Substitutions in a minibinder against a sigma-70 ECF-like HTH protein

The binder covered a mostly helical surface, where aromatic and aliphatic side chains lay among charged ones, on an RNA polymerase sigma-70 ECF-like HTH domain-containing protein from a Verrucomicrobiota bacterium. All structures and binding outcomes here are computer predictions, not measurements.

Target sequence: MINYAVARHRLKRGGSDPLRLTLEFYDSRKIDVTALDQALQALETLDARQARIVELRFFAGLTVEETAELLEISPATVKRDWTVAKIWLRRELSAN

Starting 84-residue minibinder: SAEEVLEYLDNPNPLDMAEQVKFILSIKSPEKRSEAAKYFIKARKKIAKDFQEKLKELKSDEEKAEYLNNAKDNLMEELKKKFQ

Backbone model:
Amino acid sequence: MINYAVARHRLKRGGSDPLRLTLEFYDSRKIDVTALDQALQALETLDARQARIVELRFFAGLTVEETAELLEISPATVKRDWTVAKIWLRRELSAN
Amino acid sequence: SAEEVLEYLDNPNPLDMAEQVKFILSIKSPEKRSEAAKYFIKARKKIAKDFQEKLKELKSDEEKAEYLNNAKDNLMEELKKKFQ
């Protein structure tokens, strides 16, 4: 399991070396970081908190609890916003 | 693709930044902590974009790991300079 939570709540995923999984994440053929960042800029204009939560969870690797602590909101709010933001991002990234 | 991005969103980014996160969360001023988090997010996005471009030049997993480890260390030093 690759995740930023390794130092906080270590998990295994697929049995792969953490370094190799990190490299696969940044392989441009698997994820377009620029496209995701552009979509997040658009999301920020509509809902700054949702955009911040995605940035903290995805780019910064914070857990739900760490994100909640940093933003001074409940973990339930983080989970809800995270779910809504993913739905929005799916549509945005699919549209171009 | 959108599906690949969404799959990774369910499993947050594997680059281990636990030390940087721990540093940011240790900042007692909520205002300064928020400022550090914004700086960290911006820097992390830049590292990701620059690394994807750098992959075109790097040949081995060892070179790629060294690049990322250097970027992580530099970011930690900048966080300490700005917010310690």

The binder's first helix and the following loop lay against target Phe25, Tyr26 and Phe58, while its third helix crossed target Phe59, Asp37 and Glu55. Each mutant was made from and compared with the reference, the best design up to that point. Substituted residues below are the binder's, and the partners they touch are the target's.

In Asn11Asp/Lys45Arg, loop residue Asn11 had no steady partner, while Lys45 on helix 3 had formed salt bridges with target Asp37 and Glu55. Predicted binding was about the same, and the reference stayed. Asp11 grazed target Arg13 and Leu21, and Arg45 bridged Glu44 and Glu55, perhaps an even trade of acidic partners.

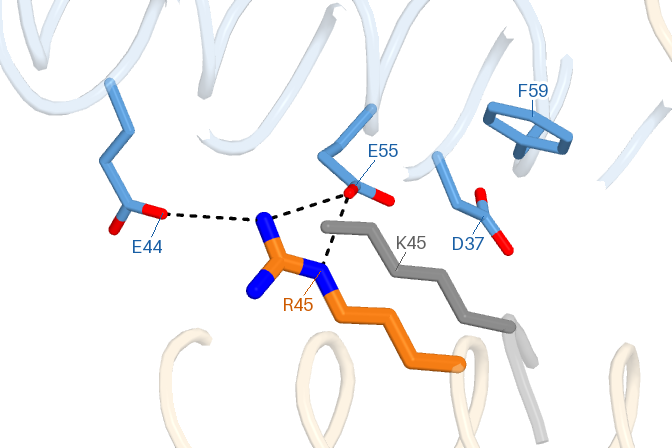
Lys45Arg, with the old side chain gray, the new one orange, and target Asp37, Glu44, Glu55 and Phe59 blue. Here and below, any dashes link polar atoms that lie close in one sampled model; some don't hold up in repeat predictions, and the text doesn't count them.

Pro14Tyr replaced a loop proline that touched target Leu21, Thr22 and Phe25 and made a backbone hydrogen bond to Thr22. It was predicted to be tolerated, without gain, and was not kept. The tyrosine met target Phe58 and hydrogen-bonded to the Arg57 backbone, which may have offset the lost contacts.

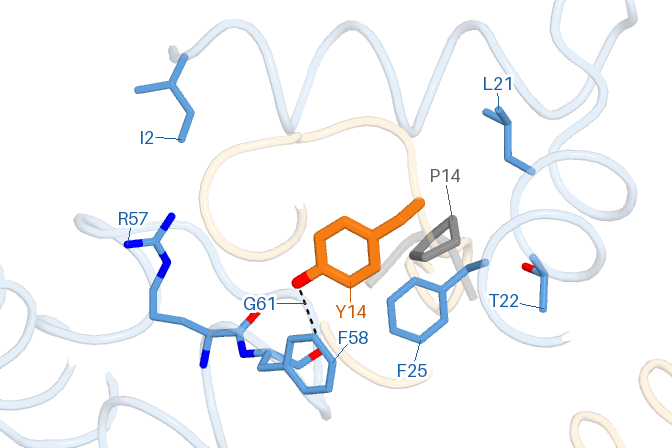
Pro14Tyr with target Thr22, Phe25, Arg57 and Phe58.

Pro14Val removed the same proline from beside target Thr22 and Phe25. This mutant underperformed in silico. It could not be placed reliably, though a side chain branched near the backbone may suit this loop poorly.

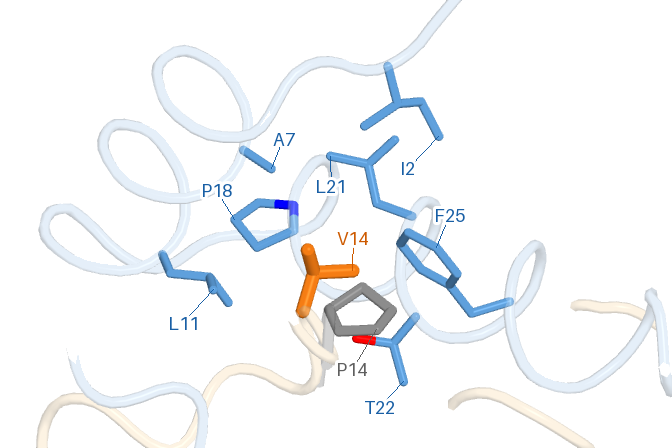
Pro14Val with target Leu21, Thr22 and Phe25.

Ile41Val/Lys45Arg shortened a helix 3 residue lying against target Glu55 and Leu56 and replaced the lysine bridging Asp37 and Glu55. The pair was neutral in silico and was set aside. In a shifted pose, Val41 kept only Glu55 and Arg45 paired with Glu44, while binder Arg44 took up target Asp37, possibly compensating.

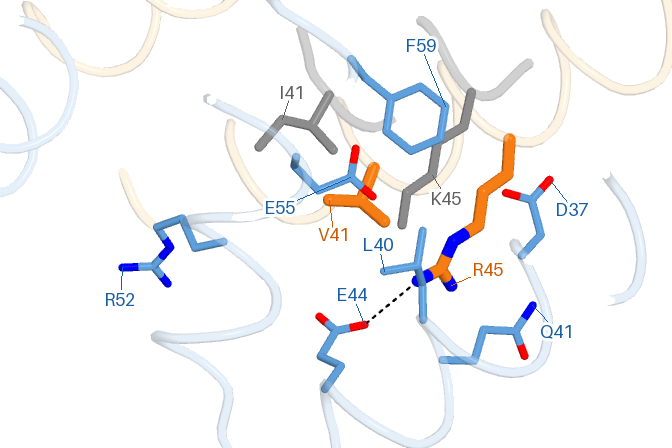
Ile41Val/Lys45Arg with target Asp37, Glu44 and Glu55.

Pro14Ile/Lys45Ala changed both the proline on target Thr22 and the lysine between Asp37 and Glu55. It probably underperformed in silico, and no dependable pose emerged. Branching in the loop, the missing positive charge or both could have been responsible.

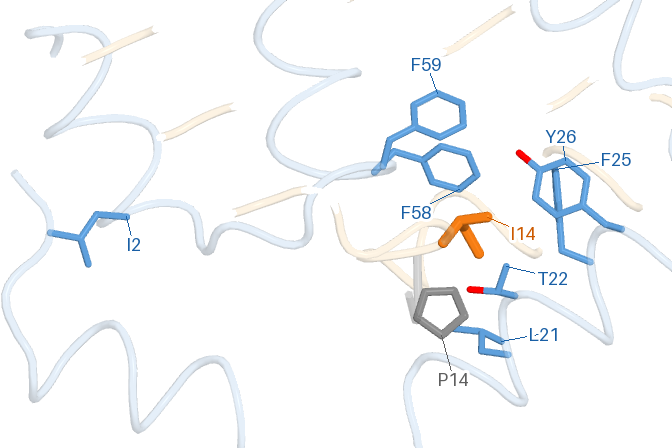
Pro14Ile with target Thr22, Phe25 and Tyr26.

In Leu6Met/Asn13Leu, Leu6 on helix 1 had rested on target Arg90, and Asn13 in the loop had hydrogen-bonded to Tyr26. The mutant was predicted to bind better and became the reference. Met6 reached Lys86 as well as Arg90. Leu13 settled among target Phe25, Tyr26, Phe58 and Phe59, with a hydrogen bond between its backbone and that of Phe58. Covering these rings with a nonpolar side chain plausibly helped, although neither substitution was tested alone.

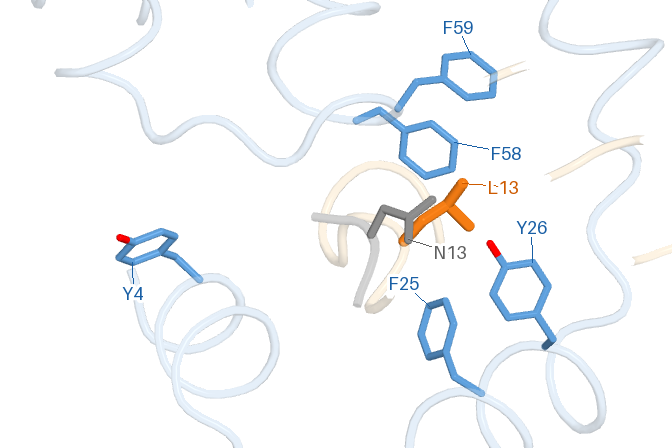
Asn13Leu with target Phe25, Tyr26, Phe58 and Phe59.

Lys38Met/Gln52Met altered helix 3, where Lys38 lay against target Arg52, and Gln52 touched Val33 and hydrogen-bonded to the Ile31 backbone. Predicted to stabilize the complex, both were carried forward. Met38 stayed on Arg52, and Met52 contacted Tyr26 and Val33. Relief of charge repulsion at the first site or nonpolar packing at the second could explain the gain.

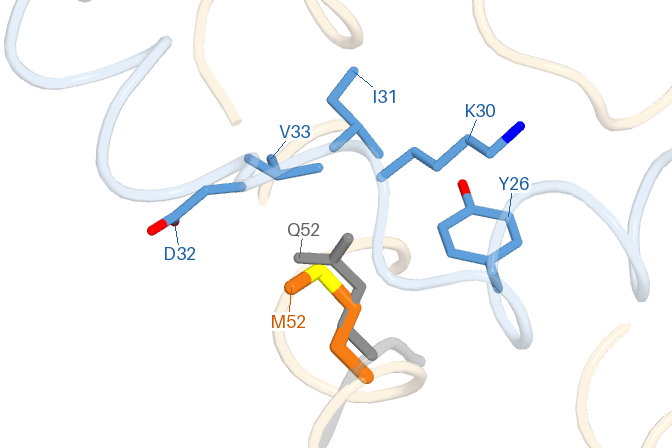
Gln52Met with target Tyr26, Ile31 and Val33.

Ser1Ala/Leu9Gln changed the unengaged first residue and a helix 1 leucine touching target Leu36, Phe58 and Lys86. The pair was predicted to be severely damaging. No reliable pose was found, but a polar amide in a largely hydrophobic site seemed the likelier cause.

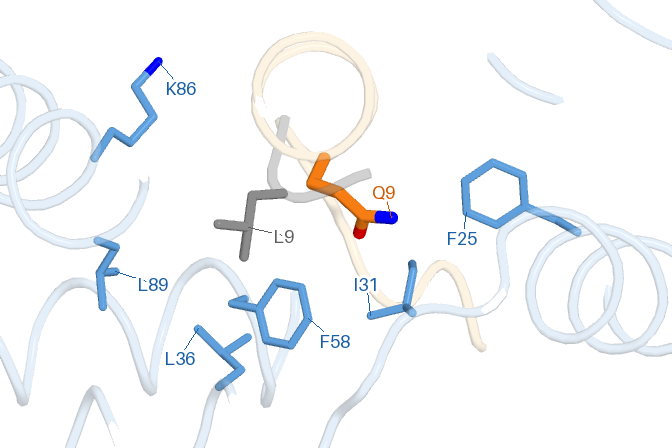
Leu9Gln with target Leu36, Phe58 and Lys86.

Ile41Val, now alone, trimmed the side chain facing target Glu55 and Leu56. It outperformed the reference in silico and was retained. Valine kept both partners, so the contacts did not explain the gain. Its earlier neutral result had come alongside Lys45Arg and in a different background.

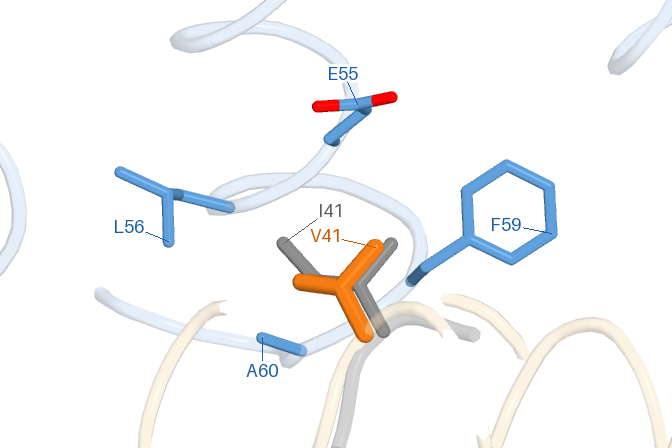
Ile41Val with target Glu55 and Leu56.

Met17Ala cut back a loop residue with no steady target contact. The substitution was predicted to be advantageous and joined the reference. Ala17 only brushed target Ala60, while binder Leu13 picked up contact with Tyr26 and binder Arg44 lost its packing against Phe59. Any benefit may have come indirectly, through how the loop settled.

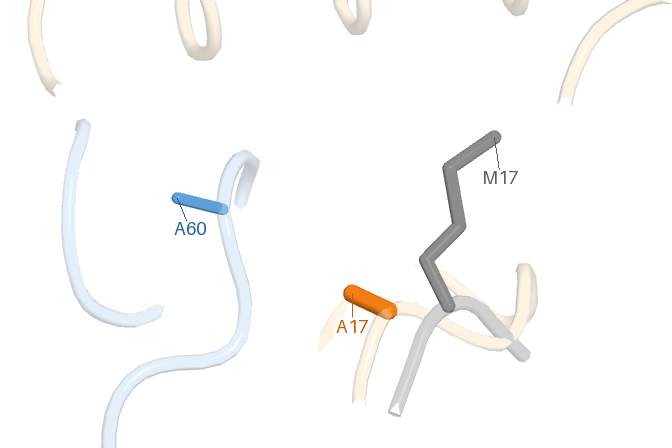
Met17Ala with target Ala60.

Asn69Gln lengthened a helix 4 residue that had no lasting partner. Predicted binding hardly moved, and the reference stood. Glutamine likewise stayed clear of the target, which probably explains the indifference.

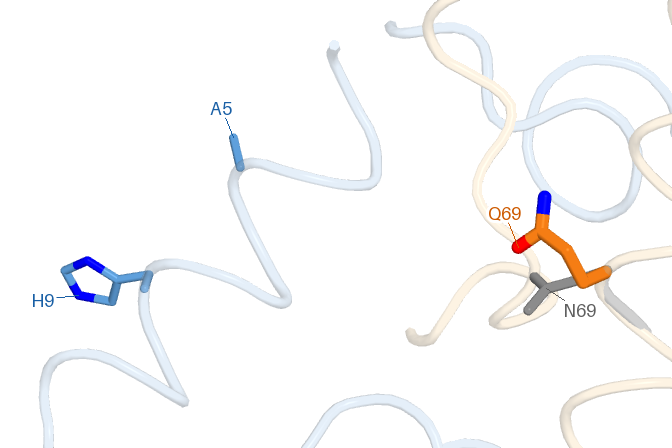
Asn69Gln with target Ala5 and His9.

Met38His/Lys64Tyr replaced the methionine on target Arg52 and a helix 4 lysine on Leu23. The mutant was predicted to bind far worse. His38 hydrogen-bonded to Arg52 and Tyr64 touched Leu19 and Leu23, but the pose shifted, parting binder Tyr8 from target Lys30 and binder Ala48 from Val33. Either ring may have gained local contacts at the expense of the wider fit.

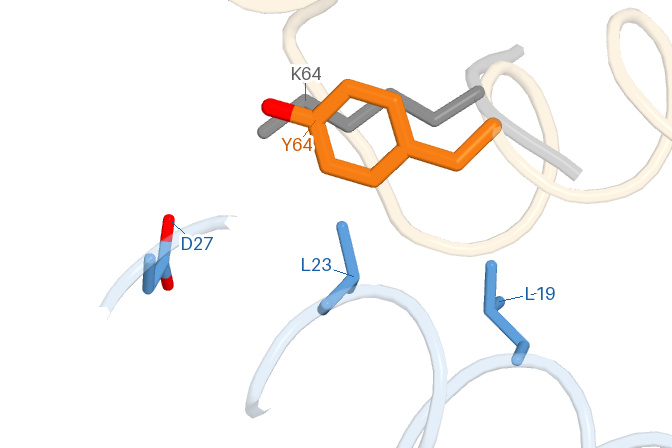
Lys64Tyr with target Leu19, Leu23 and Asp27.

Met6Leu/Leu13Phe restored leucine beside target Lys86 and Arg90 and enlarged the loop residue in the target's aromatic cluster. It was predicted to destabilize the complex greatly. Leu6 kept both partners, whereas Phe13, in a shifted pose, made backbone hydrogen bonds to Tyr26 and Phe58 but nestled only against Phe59. The ring may have been too bulky for the site.

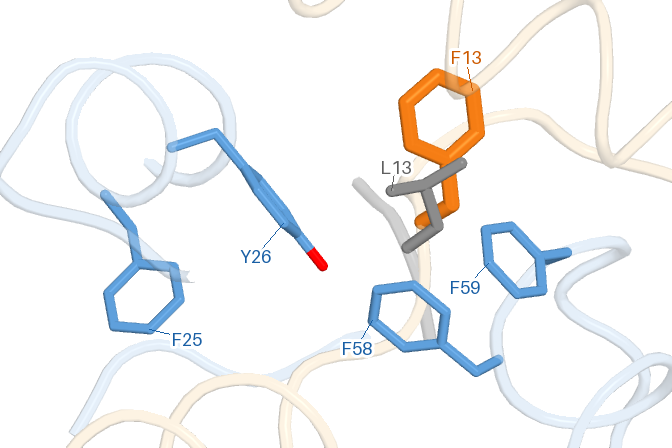
Leu13Phe with target Phe25, Tyr26, Phe58 and Phe59.

Met6Asp/Val21Tyr changed the methionine along target Lys86 and Arg90 and a helix 2 valine on Leu62. In silico, it underperformed by a wide margin. Asp6 formed a salt bridge with Arg90, and Tyr21 added contact with Glu66 and a hydrogen bond to Glu69. However, the binder moved and its Leu13 lost packing against target Phe58, a cost the new polar bonds apparently could not repay.

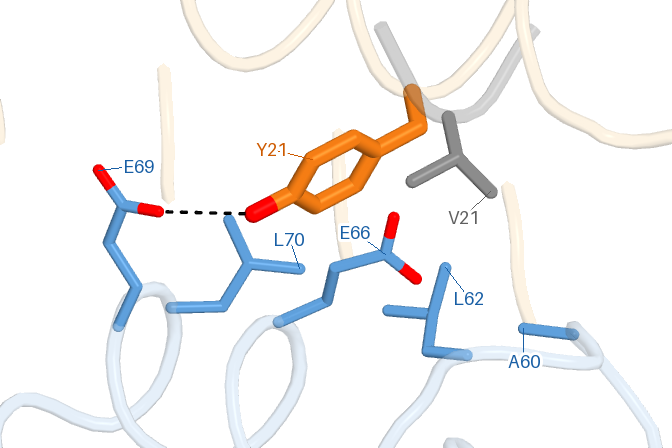
Val21Tyr with target Leu62, Glu66 and Glu69.

In Glu4Pro/Leu55Ile, Glu4 on helix 1 had touched target Lys30, and Leu55 on helix 3 had touched Tyr26. Better binding was predicted, and this became the reference. Pro4 kept Lys30, Ile55 turned to Leu23 and Asp27, and binder Pro14 gained a backbone hydrogen bond to Tyr26, although binder Lys56 neared the like-charged Arg29. Proline often suits a helix's first turn, so either that or the repacking may have helped.

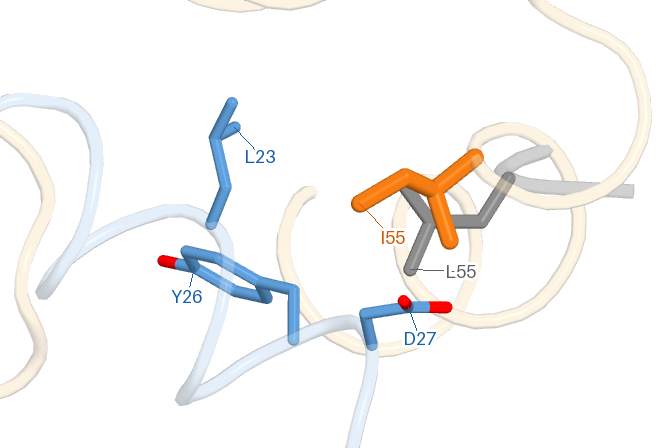
Leu55Ile with target Leu23, Tyr26 and Asp27.

Ala65Gln enlarged a helix 4 residue resting on target Leu19. It was predicted to be merely tolerated and was not adopted. Gln65 kept that partner, while binder Met52 gained Phe25 and binder Ile55 lost Leu23, changes that perhaps cancelled.

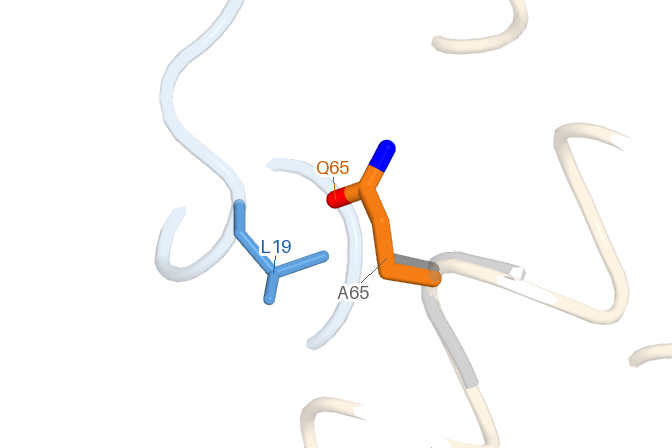
Ala65Gln with target Leu19.

Met38Asn put a short polar side chain in place of the methionine against target Arg52. The mutant was predicted to bind worse. Asn38 scarcely reached Arg52, and binder Glu7, Tyr8 and Asn11 lost contacts near the target's N-terminus. Asparagine's polarity or poor fit in helices may have been the cause.

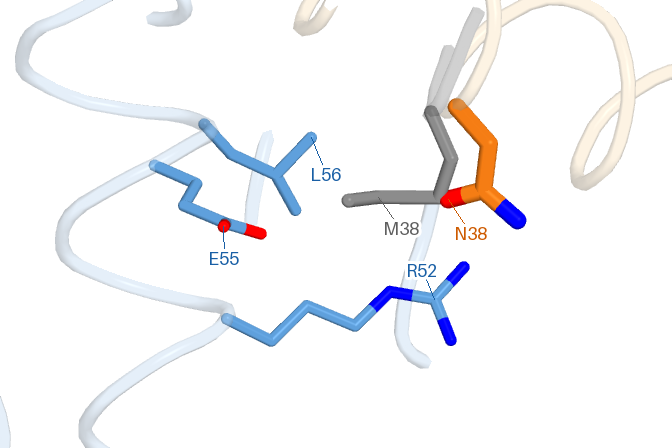
Met38Asn with target Arg52, Glu55 and Leu56.

Glu3Ser/Leu13Phe replaced a helix 1 glutamate that grazed target Arg90 and the leucine in the aromatic cluster. It was predicted to be highly damaging. Ser3 had no steady partner, and Phe13 kept Tyr26 and Phe58 but lost Phe25 and Phe59 as the pose shifted. This second large loss cast further suspicion on Phe13, though it was never tested alone.

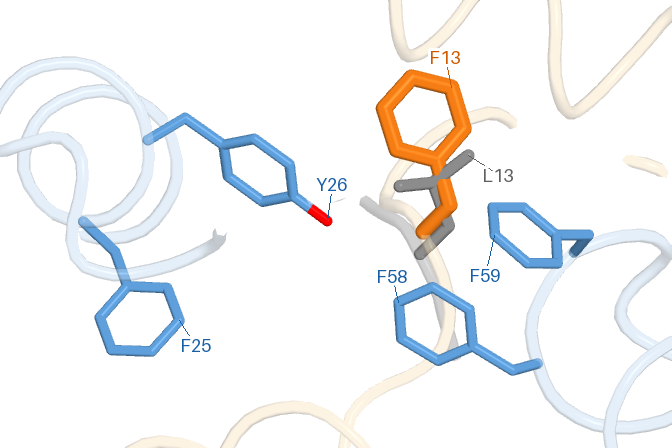
Leu13Phe with target Phe25, Tyr26, Phe58 and Phe59.

Met38Leu exchanged the methionine on target Arg52 for another nonpolar residue. Predicted binding was essentially unchanged, so methionine stayed. Like asparagine, leucine made only glancing contact with Arg52, suggesting that nonpolar character or helix preference mattered more than that contact.

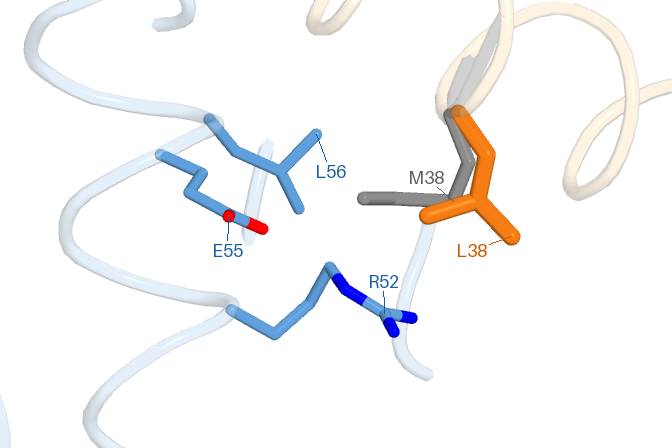
Met38Leu with target Arg52, Glu55 and Leu56.

The best design carried Glu4Pro/Leu6Met/Asn13Leu/Met17Ala/Lys38Met/Ile41Val/Gln52Met/Leu55Ile. It was predicted to bind far better than the start, with a confidently modelled interface.

Final sequence: SAEPVMEYLDNPLPLDAAEQVKFILSIKSPEKRSEAAMYFVKARKKIAKDFMEKIKELKSDEEKAEYLNNAKDNLMEELKKKFQ

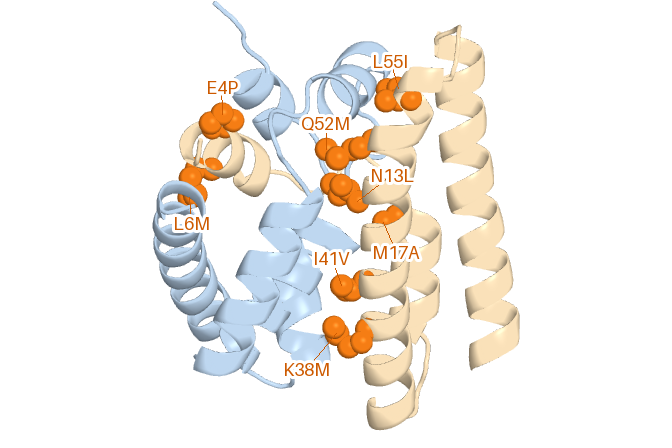
The final complex, with the target pale blue, the binder pale orange and side chains that differ from the start as orange spheres.

The predictions favored an interface built on leucines at binder positions 9 and 13, covering target Leu36 and the cluster of Phe25, Tyr26, Phe58 and Phe59. Around these they favored a small residue at 17, valine at 41 and methionine or leucine at 38. Binder Pro4, Met6, Met52 and Ile55 supplied further nonpolar contacts, though each arrived as half of a pair. Binder Lys45 and Lys49 met the target's acidic patch, and binder Asp10 paired with target Lys86. The predictions disfavored valine at 14 and asparagine at 38 and, on the evidence of double mutants only, glutamine at 9, phenylalanine at 13 and the pairs Met38His/Lys64Tyr and Met6Asp/Val21Tyr. In those two pairs, new polar bonds came with a displaced binder and much weaker predicted binding.